How does a small helical protein grip a surface that is both greasy and charged? This site on an endonuclease from Methanothermobacter sets hydrophobic helix side chains beside a cluster of arginines and a polar loop. A binder has to cover the nonpolar parts without stripping water from polar groups and leaving them unpartnered.

The target sequence, possibly one domain of the enzyme: MIKRPLNYSKNEEKYSIMLKTVVEHLRDQGYDLKVNNGKKKLRPRMLKGFLPDVHALNGSDEIVVEISTDNSDIRKWRRFAYTDGIRFWIVAPYPIADSVKTCVETFSIPAEVYACNGTMELKRVL

The starting minibinder, 66 residues long: QPDAERLAALLRAFRYSKDPRGFREAARVYLRLLDAAPIGSPEERTLSARGSRMFAMALRDHGRFQ

Computed backbone of the complex, before any changes:
């Protein structure tokens, strides 16, 4: 009998690692965070119909983060990016970061794009 | 739906060409489709999911022009 849980896909493992990386990075920079991980902390508020992965606040500096593991959700990205008073981050694995950058540029989405390689580093690529 | 057929054709052609104008036109057609769909509808959700996959696939097959 196979005991491997079906709910632990590569994307879920990538997502968890990337989420941890972003959370640790922004905490080290002094942000107060709301994180969409189901823990005791308050989850981010719904923003224009979508739930952000991370919502970071440091004084007047407000960041909304989308973690992109294998898809681009152009509608969701536009709704986050065109929210007044926020900076919008898209964090993607290294293999797809160039494709994400190309989509962001092609659709003229005001976003910062970061590549993540699972070693707790974020590299800005846009 | 003429715009849906046009979008598929543009992305199919882009997979075999390196012309970024075709990719940019596909983006305009996609946004037109999204703007026409009722907000919060199943149509909007389907367009969002399918379109995102189509653009990602087009770039992976031919779209590494950067």
């Amino acid at each position: 009998m196979i005991k491997r849980p079906l709910n632990y896909s590569k994307n879920e493992e990538k997502y968890s690692i990337m989420l941890k990386t972003v959370v640790e990075h922004l905490r080290d920079q002094g942000y107060d965070l709301k994180v969409n991980n189901g823990k005791k902390k308050l989850r981010p508020r719904m923003l224009k119909g979508f739930l952000p992965d991370v919502h970071a606040l440091n004084g007047s500096d407000e960041i909304v983060v989308e973690i992109s593991t294998d898809n681009s959700d152009i509608r969701k990205w536009r709704r986050f990016a065109y929210t007044d008073g926020i900076r919008f981050w898209i964090v993607a694995p290294y293999p797809i970061a160039d494709s994400v950058k190309t989509c962001v540029e092609t659709f003229s989405i005001p976003a910062e794009v970061y590549a993540c390689n699972g070693t707790m580093e974020l590299k800005r690529v846009l | 739906q003429p715009d849906a057929e046009r979008l598929a054709a543009l992305l199919r052609a882009f997979r075999y060409s390196k012309d970024p104008r075709g990719f940019r036109e596909a983006a305009r057609v996609y946004l037109r489709l999204l703007d026409a769909a009722p907000i919060g509808s199943p149509e909007e959700r389907t367009l969002s999911a399918r379109g995102s996959r189509m653009f990602a696939m087009a770039l992976r097959d031919h779209g590494r022009f950067q």

All structures and binding outcomes here are computed predictions, and none was measured. Each mutant is made from, and compared with, the parent sequence, meaning the best design so far. Edited residues always belong to the binder.

## S52K

S52, on binder helix 3, rests against target S72 and hydrogen-bonds to its backbone. Does S52K strengthen or weaken the complex?

It greatly strengthens the predicted complex and is carried forward. K52 lies against target D73, and binder F23, L34 and F55 gain contacts with target F107, R75 and I74, respectively. A long, positive side chain probably suits this acidic loop and helps the rest of the binder settle.

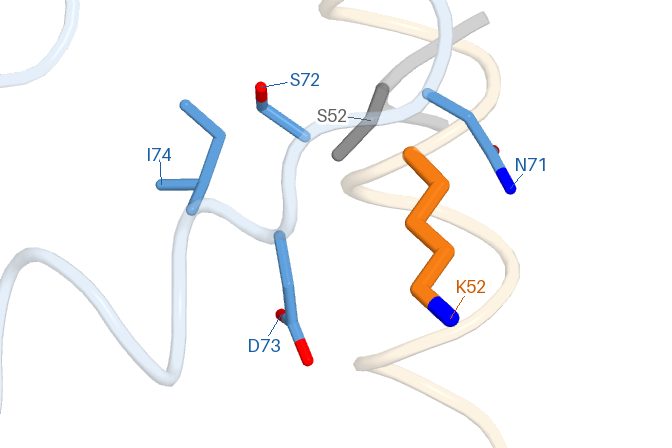
S52K beside target N71, S72 and D73, with the old side chain gray, the new one orange and target residues blue. Each close-up shows one of several predicted models, with close polar atoms joined by dashes; a bond that most other predictions lack is treated as absent in the text.

## Y30K/R45H/F65I

Binder Y30 leans on target F107, R45 grazes target R75, and F65 meets target T102. Is Y30K/R45H/F65I tolerated without loss of affinity?

No, predicted affinity drops sharply, and the parent sequence stands. The mutant cannot be placed reliably on the target. Trading a ring for a charge beside F107 is a plausible cause, but the three effects cannot be separated.

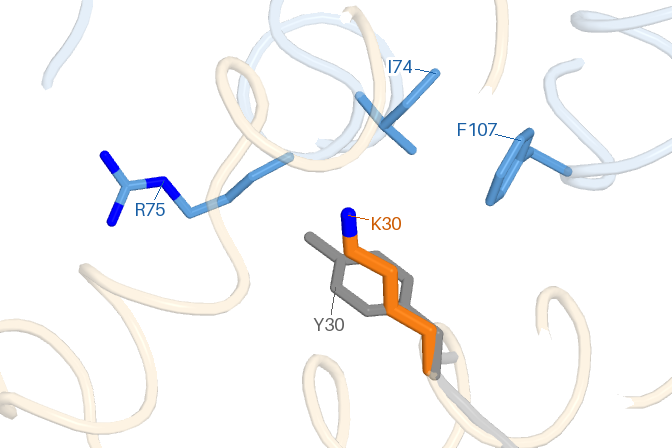
Y30K near target I74, R75 and F107, with the mutant laid onto the earlier design's pose.

## F55L

Binder F55 nestles among target D70, S72, I74, W77 and C103. True or false: F55L makes a weaker binder.

True, it is predicted to be weaker, so F55 stays. Leucine keeps these neighbors except D70, which binder L59 also loses. The smaller side chain probably fills the hollow less completely.

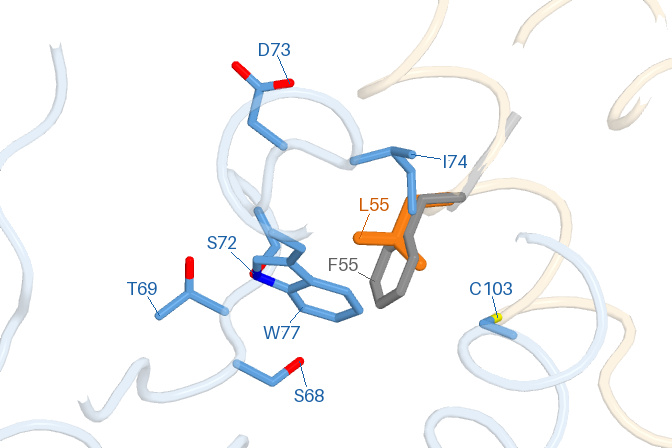
F55L among target S72, I74, W77 and C103.

## F23L

F23, on binder helix 2, covers target T106 and F107. What's the binding verdict on F23L?

Unfavorable: modelled binding is weaker, and the edit is dropped. Leucine only brushes T106, while binder L59 and H62 lose touch with target D70 and D98. The ring's reach seems necessary to span this patch.

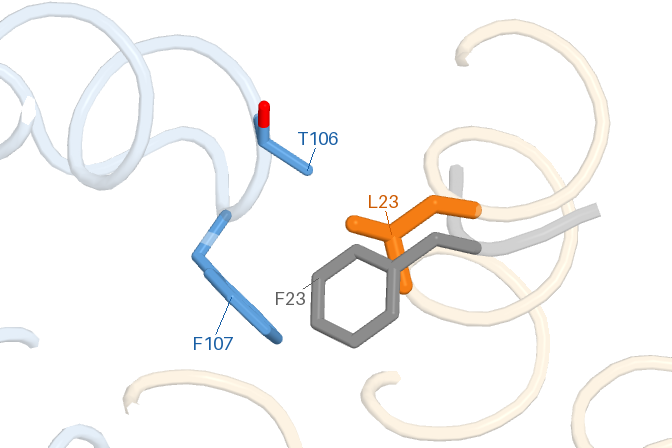
F23L opposite target T106 and F107.

## E44S/S48N/H62N

Binder E44 forms salt bridges with target R75 and R79. S48 hydrogen-bonds to target D73 and touches R75, while H62 touches target D98 and hydrogen-bonds to target S99. Suppose someone swapped in E44S/S48N/H62N. Would that be an upgrade?

No, it is a large predicted downgrade, and the set is discarded. S44 hydrogen-bonds to R75, N48 hardly reaches D73, and N62 bonds to target T102 instead. With polar contacts rearranged all along helix 3, no single edit can be blamed.

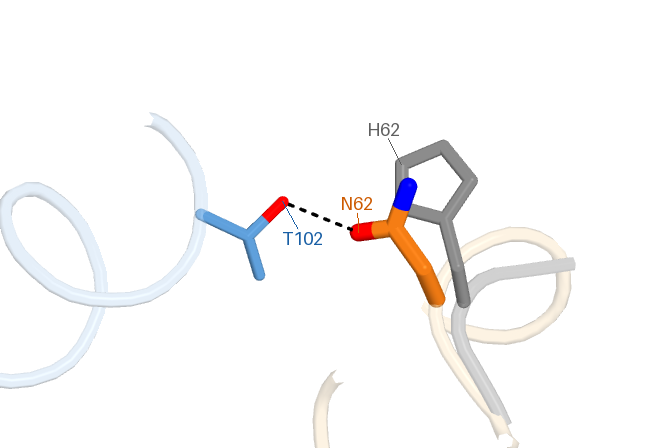
H62N near target T102, with the old binder laid onto the new pose.

## F55Y

Binder F55 still sits between the target's polar loop and its I74, W77 and C103. If we make F55Y, do we lose affinity?

No, we gain predicted affinity, and Y55 joins the parent sequence. The ring keeps most of its packing and adds a hydrogen bond to target S68, while binder A58 now meets C103. Tyrosine seems to suit a hydrophobic hollow with a polar rim.

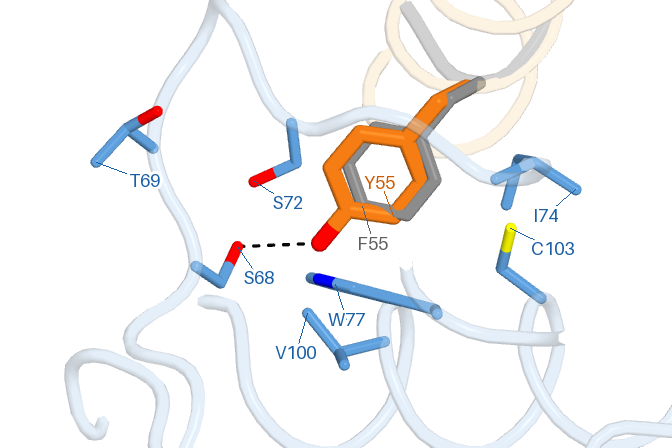
F55Y among target S68, S72, I74, W77 and C103.

## S48D

Binder S48 hydrogen-bonds to target D73 and lies against target R75. Does S48D strengthen or weaken the complex?

It does neither in the prediction, so serine is retained. D48 still touches R75 but brings its negative charge close to D73, while binder Y55 gains contacts with target T69 and D70. Repulsion and gains may roughly cancel.

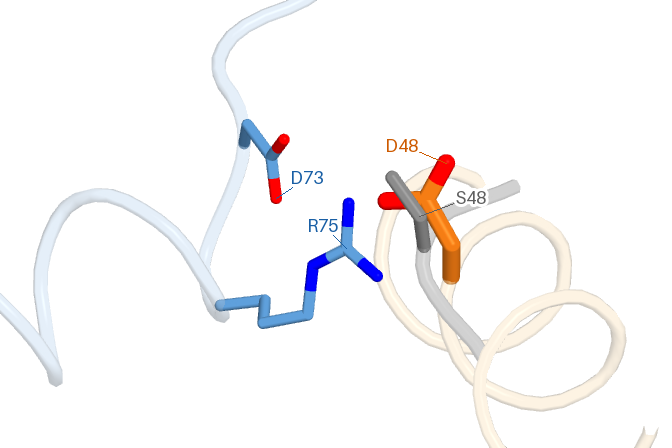
S48D beside target D73 and R75.

## Y30Q

Binder Y30 rests on target F107. Is Y30Q tolerated without loss of affinity?

No, much of the computed affinity is lost, and Y30 stays. No dependable bound arrangement emerges, so the reason is an inference: a flexible, polar amide probably cannot replace a broad ring against a hydrophobic surface.

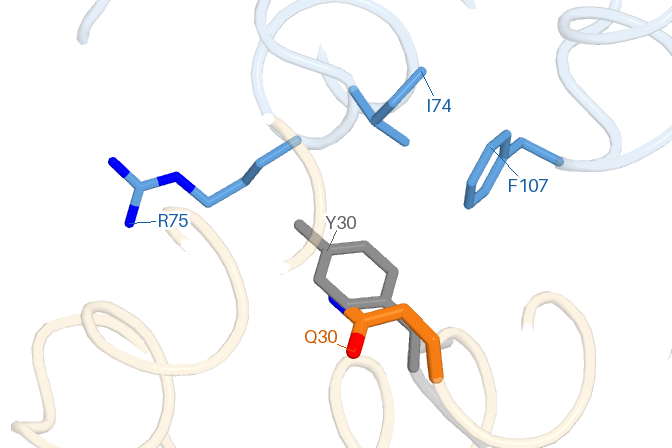
Y30Q near target I74, R75 and F107.

## E44S

Binder E44 pairs its charge with target R75 and R79. True or false: E44S alone makes a weaker binder.

False, it is predicted to be stronger, and S44 is carried forward. Serine hydrogen-bonds to both arginines, and its backbone also bonds to R75. A short side chain may allow a closer approach, and exposed salt bridges often yield little once the cost of shedding water is paid. The earlier triple mutant concealed this benefit.

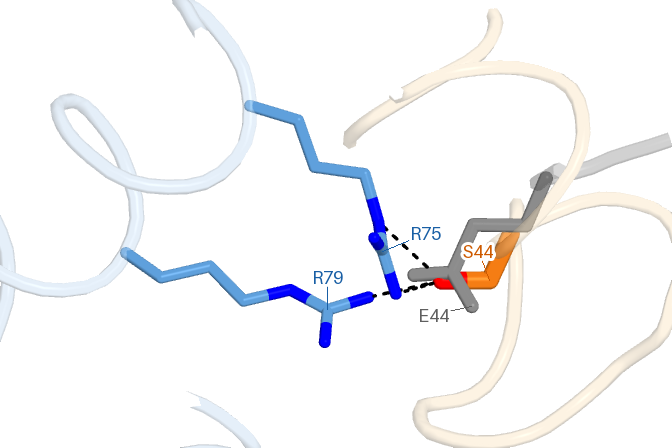
E44S beside target R75 and R79.

## M54L

M54, on binder helix 3, presses against target F107. What's the binding verdict on M54L?

Unfavorable: predicted binding is far weaker, so methionine remains. The mutant's position on the target is uncertain, leaving no contacts to interpret. Branched leucine may be unable to follow methionine's slender, flexible path to F107.

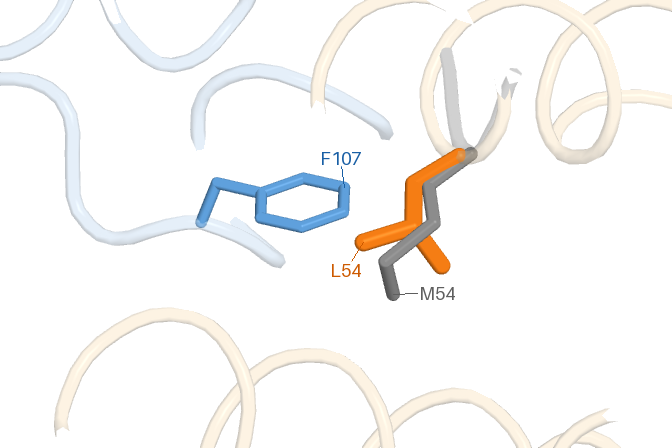
M54L near target F107, with the mutant laid onto the earlier design's pose.

## F65D

F65, near the binder's C terminus, lies on target T102. Would swapping in F65D be an upgrade?

No, it is a steep downgrade in modelled binding and is not kept. D65 finds no lasting partner, and distant binder contacts fade too: Y30 with target I74, and hydrogen bonds from S44 and S48 to target R75. A nonpolar side chain may be needed to pin down this end of the helix.

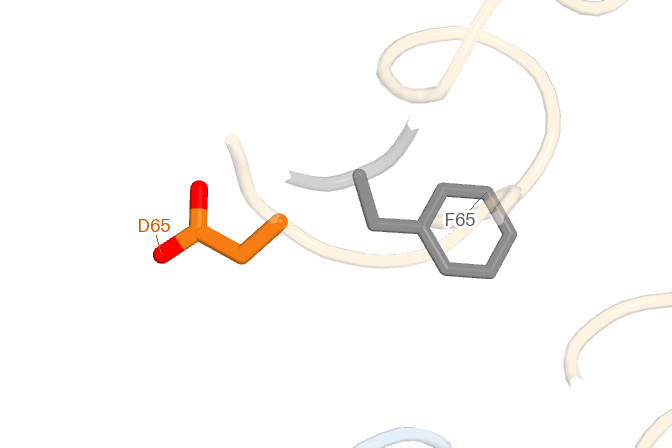
F65D, with the old binder laid onto the new pose and no target residue drawn.

## L34F/K52Y/Y55H

Binder L34 touches target R75, K52 lies along target N71 and D73, and Y55 fills its hollow while bonding to target S68. If we make L34F/K52Y/Y55H, do we lose affinity?

Yes, predicted affinity falls a long way, and the parent sequence is unchanged. The modelled complex is too uncertain to read. Added bulk at 34, lost charge at 52 and a smaller ring at 55 could each contribute.

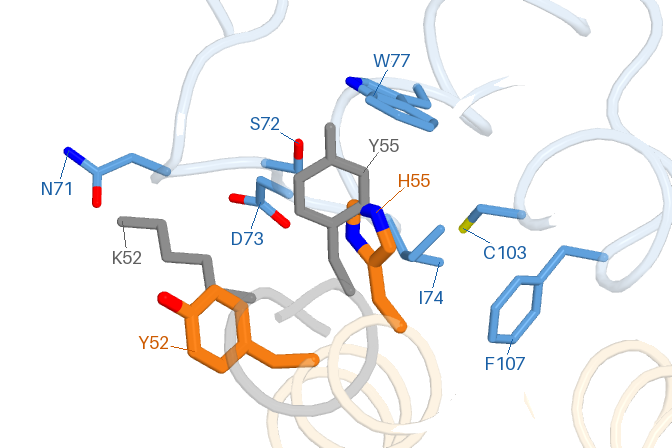
Y55H and K52Y near target N71, D73, I74, W77 and C103.

## I39W/K52R/Y55T

I39, in a binder loop, touches target R79, while K52 and Y55 hold the target's polar loop and the adjoining hollow. Does I39W/K52R/Y55T strengthen or weaken the complex?

It severely weakens the predicted complex and is set aside. No trustworthy placement results. Threonine probably underfills the hollow, although the other edits may share responsibility.

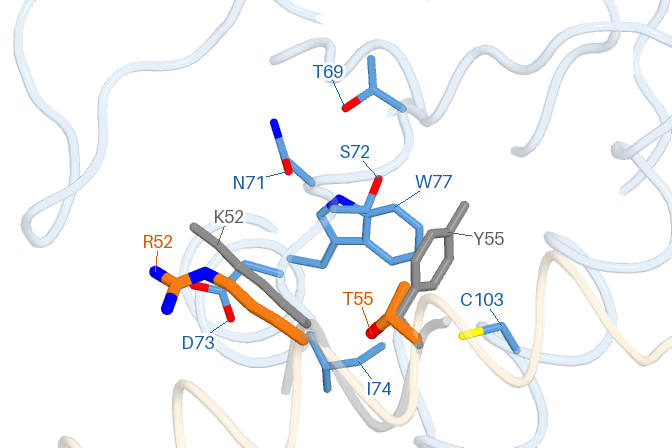
Y55T and K52R near target N71, D73, I74, W77 and C103.

## L34F

L34, on binder helix 2, sits against target R75. Is L34F by itself tolerated without loss of affinity?

No, the expected loss is large, so leucine stays. Phenylalanine spreads over target R75, R78 and R79, but binder Y30 loses target I74 and K52 loses target N71. The bulkier ring may gain its local contacts by nudging other anchors out of place.

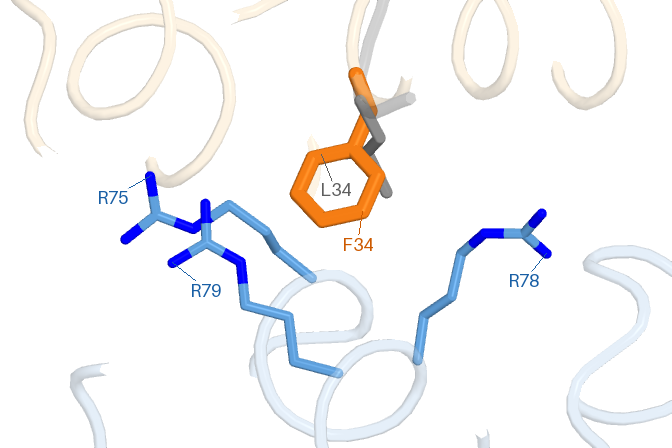
L34F against target R75, R78 and R79.

## K52S

Binder K52 runs alongside target N71 and D73. True or false: K52S, which restores the starting residue, makes a weaker binder.

True, it is far weaker in the prediction, and lysine is kept. Serine regains its bond to the backbone of target S72, but binder F23 leaves target F107, and S44 and S48 lose hydrogen bonds to target R75. This supports the idea that lysine helps seat the whole interface.

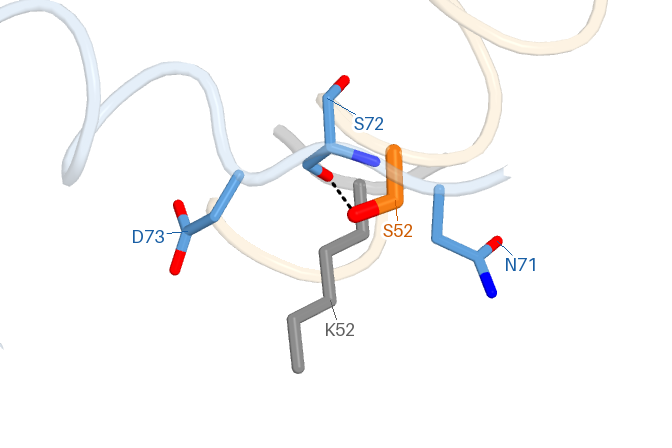
K52S beside target N71, S72 and D73.

## L34Q

Binder L34 offers a nonpolar surface to target R75. What's the binding verdict on L34Q?

Unfavorable: computed binding weakens, and the edit is dropped. Glutamine touches target R75 and R78, and contacts appear elsewhere, so these do not explain the loss. Perhaps leucine better suits the hydrocarbon stem of arginine.

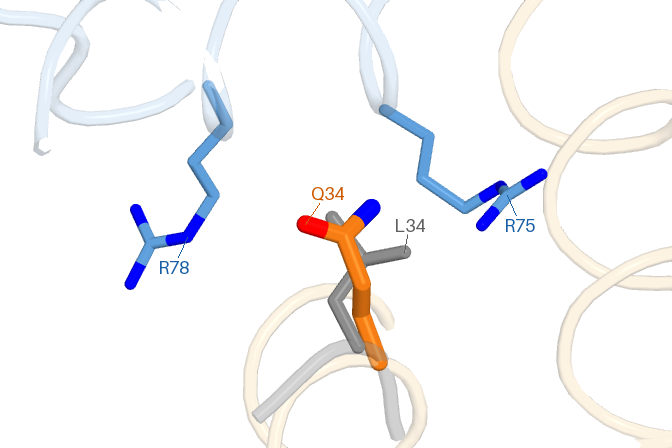
L34Q against target R75 and R78.

## Y30F

Binder Y30 now contacts both I74 and F107 of the target. Suppose someone swapped in Y30F. Would binding improve?

No, it is a major predicted downgrade, and tyrosine remains. Phenylalanine keeps both neighbors, though binder S48 loses its hydrogen bond to target R75. The hydroxyl appears to matter, but the contacts do not explain so large an effect.

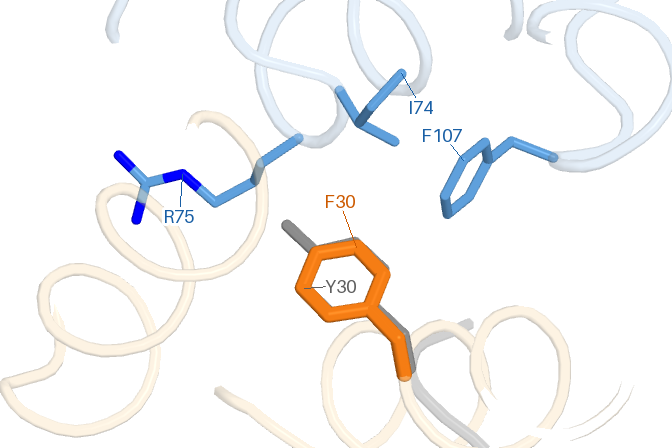
Y30F near target I74, R75 and F107.

## S48D/R53E/F65L

Binder S48 hydrogen-bonds to target D73 and R75, R53 has no consistent target partner, and F65 covers target T102. If we make S48D/R53E/F65L, do we lose affinity?

No, predicted affinity rises, and all three edits enter the parent sequence. D48 forms a salt bridge with R75 despite lying near D73, E53 remains unengaged, and L65 still covers T102. Binder L34 and A37 gain backbone hydrogen bonds to target R79, while some contacts lapse, including K52 with D73. Extra negative charge may suit the arginine cluster, but no edit earns individual credit, and S48D alone was neutral in an earlier parent sequence.

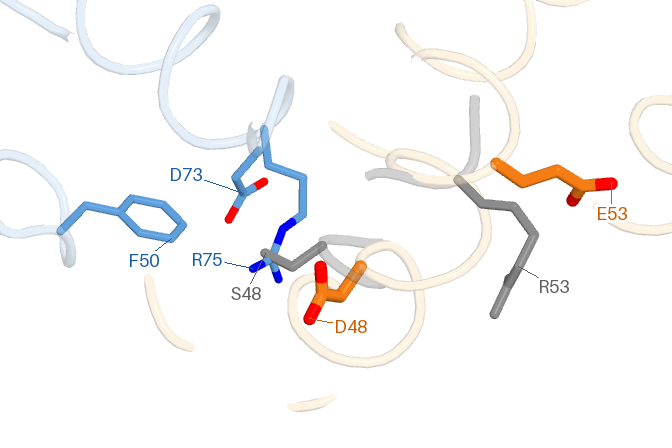
S48D and R53E with target F50, D73 and R75.

## L34F in the updated parent sequence

Binder L34 now touches target R75 and R78, with a backbone hydrogen bond to target R79. Does L34F strengthen or weaken this complex?

It weakens the modelled complex and is not adopted. The ring again reaches all three arginines, but the backbone bonds from binder positions 34 and 37 to R79 disappear. As before, extra bulk seems to disturb the surrounding fit.

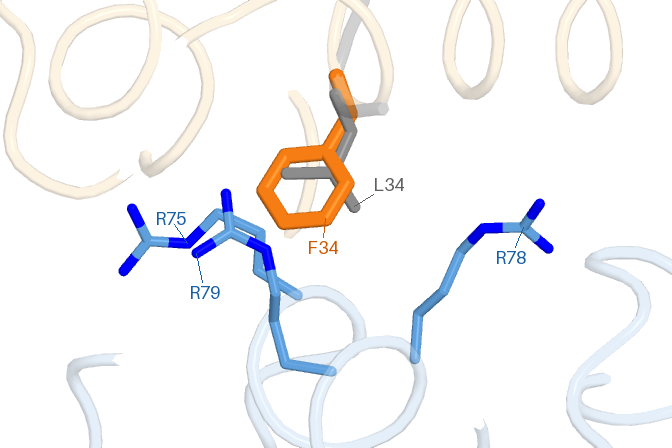
L34F beside target R75, R78 and R79.

## What the target wants

The best design overall carries E44S/S48D/K52 in place of the starting residues, together with R53E/F55Y/F65L, and is predicted to bind far better than the start, with a confidently modelled interface.

Its sequence: QPDAERLAALLRAFRYSKDPRGFREAARVYLRLLDAAPIGSPESRTLDARGKEMYAMALRDHGRLQ

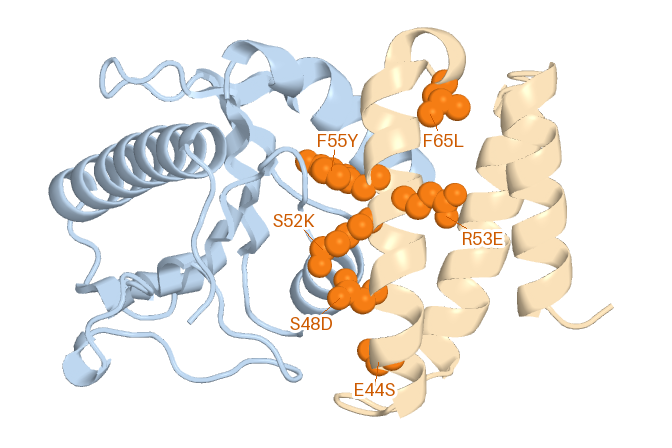
The whole final complex, with the target pale blue, the binder pale orange and side chains that differ from the start as orange spheres.

The predictions favor a closely fitted hydrophobic cover for target F107, formed by binder F23, A27, Y30, L31 and M54. Phenylalanine is preferred at 23, tyrosine at 30 and methionine at 54. Binder position 55 does best with tyrosine, whose ring meets target I74, W77 and C103 while its hydroxyl can reach the polar loop. Position 65 appears to need a nonpolar side chain over target T102.

Around the charged region, the predictions favor lysine at binder position 52 beside the target's acidic loop, and leucine at 34 and a small serine at 44 against target R75. Binder D35 and D48 pair with target R78 and R75, although D35 was never varied and D48 appears in an improvement only alongside other edits.

They disfavor shrinking the aromatic anchors, putting a charge in place of nonpolar packing, and making position 34 bulkier or polar. Even conservative edits such as Y30F and M54L carry large predicted costs, and a side chain that touches more of the target does not necessarily fit it better.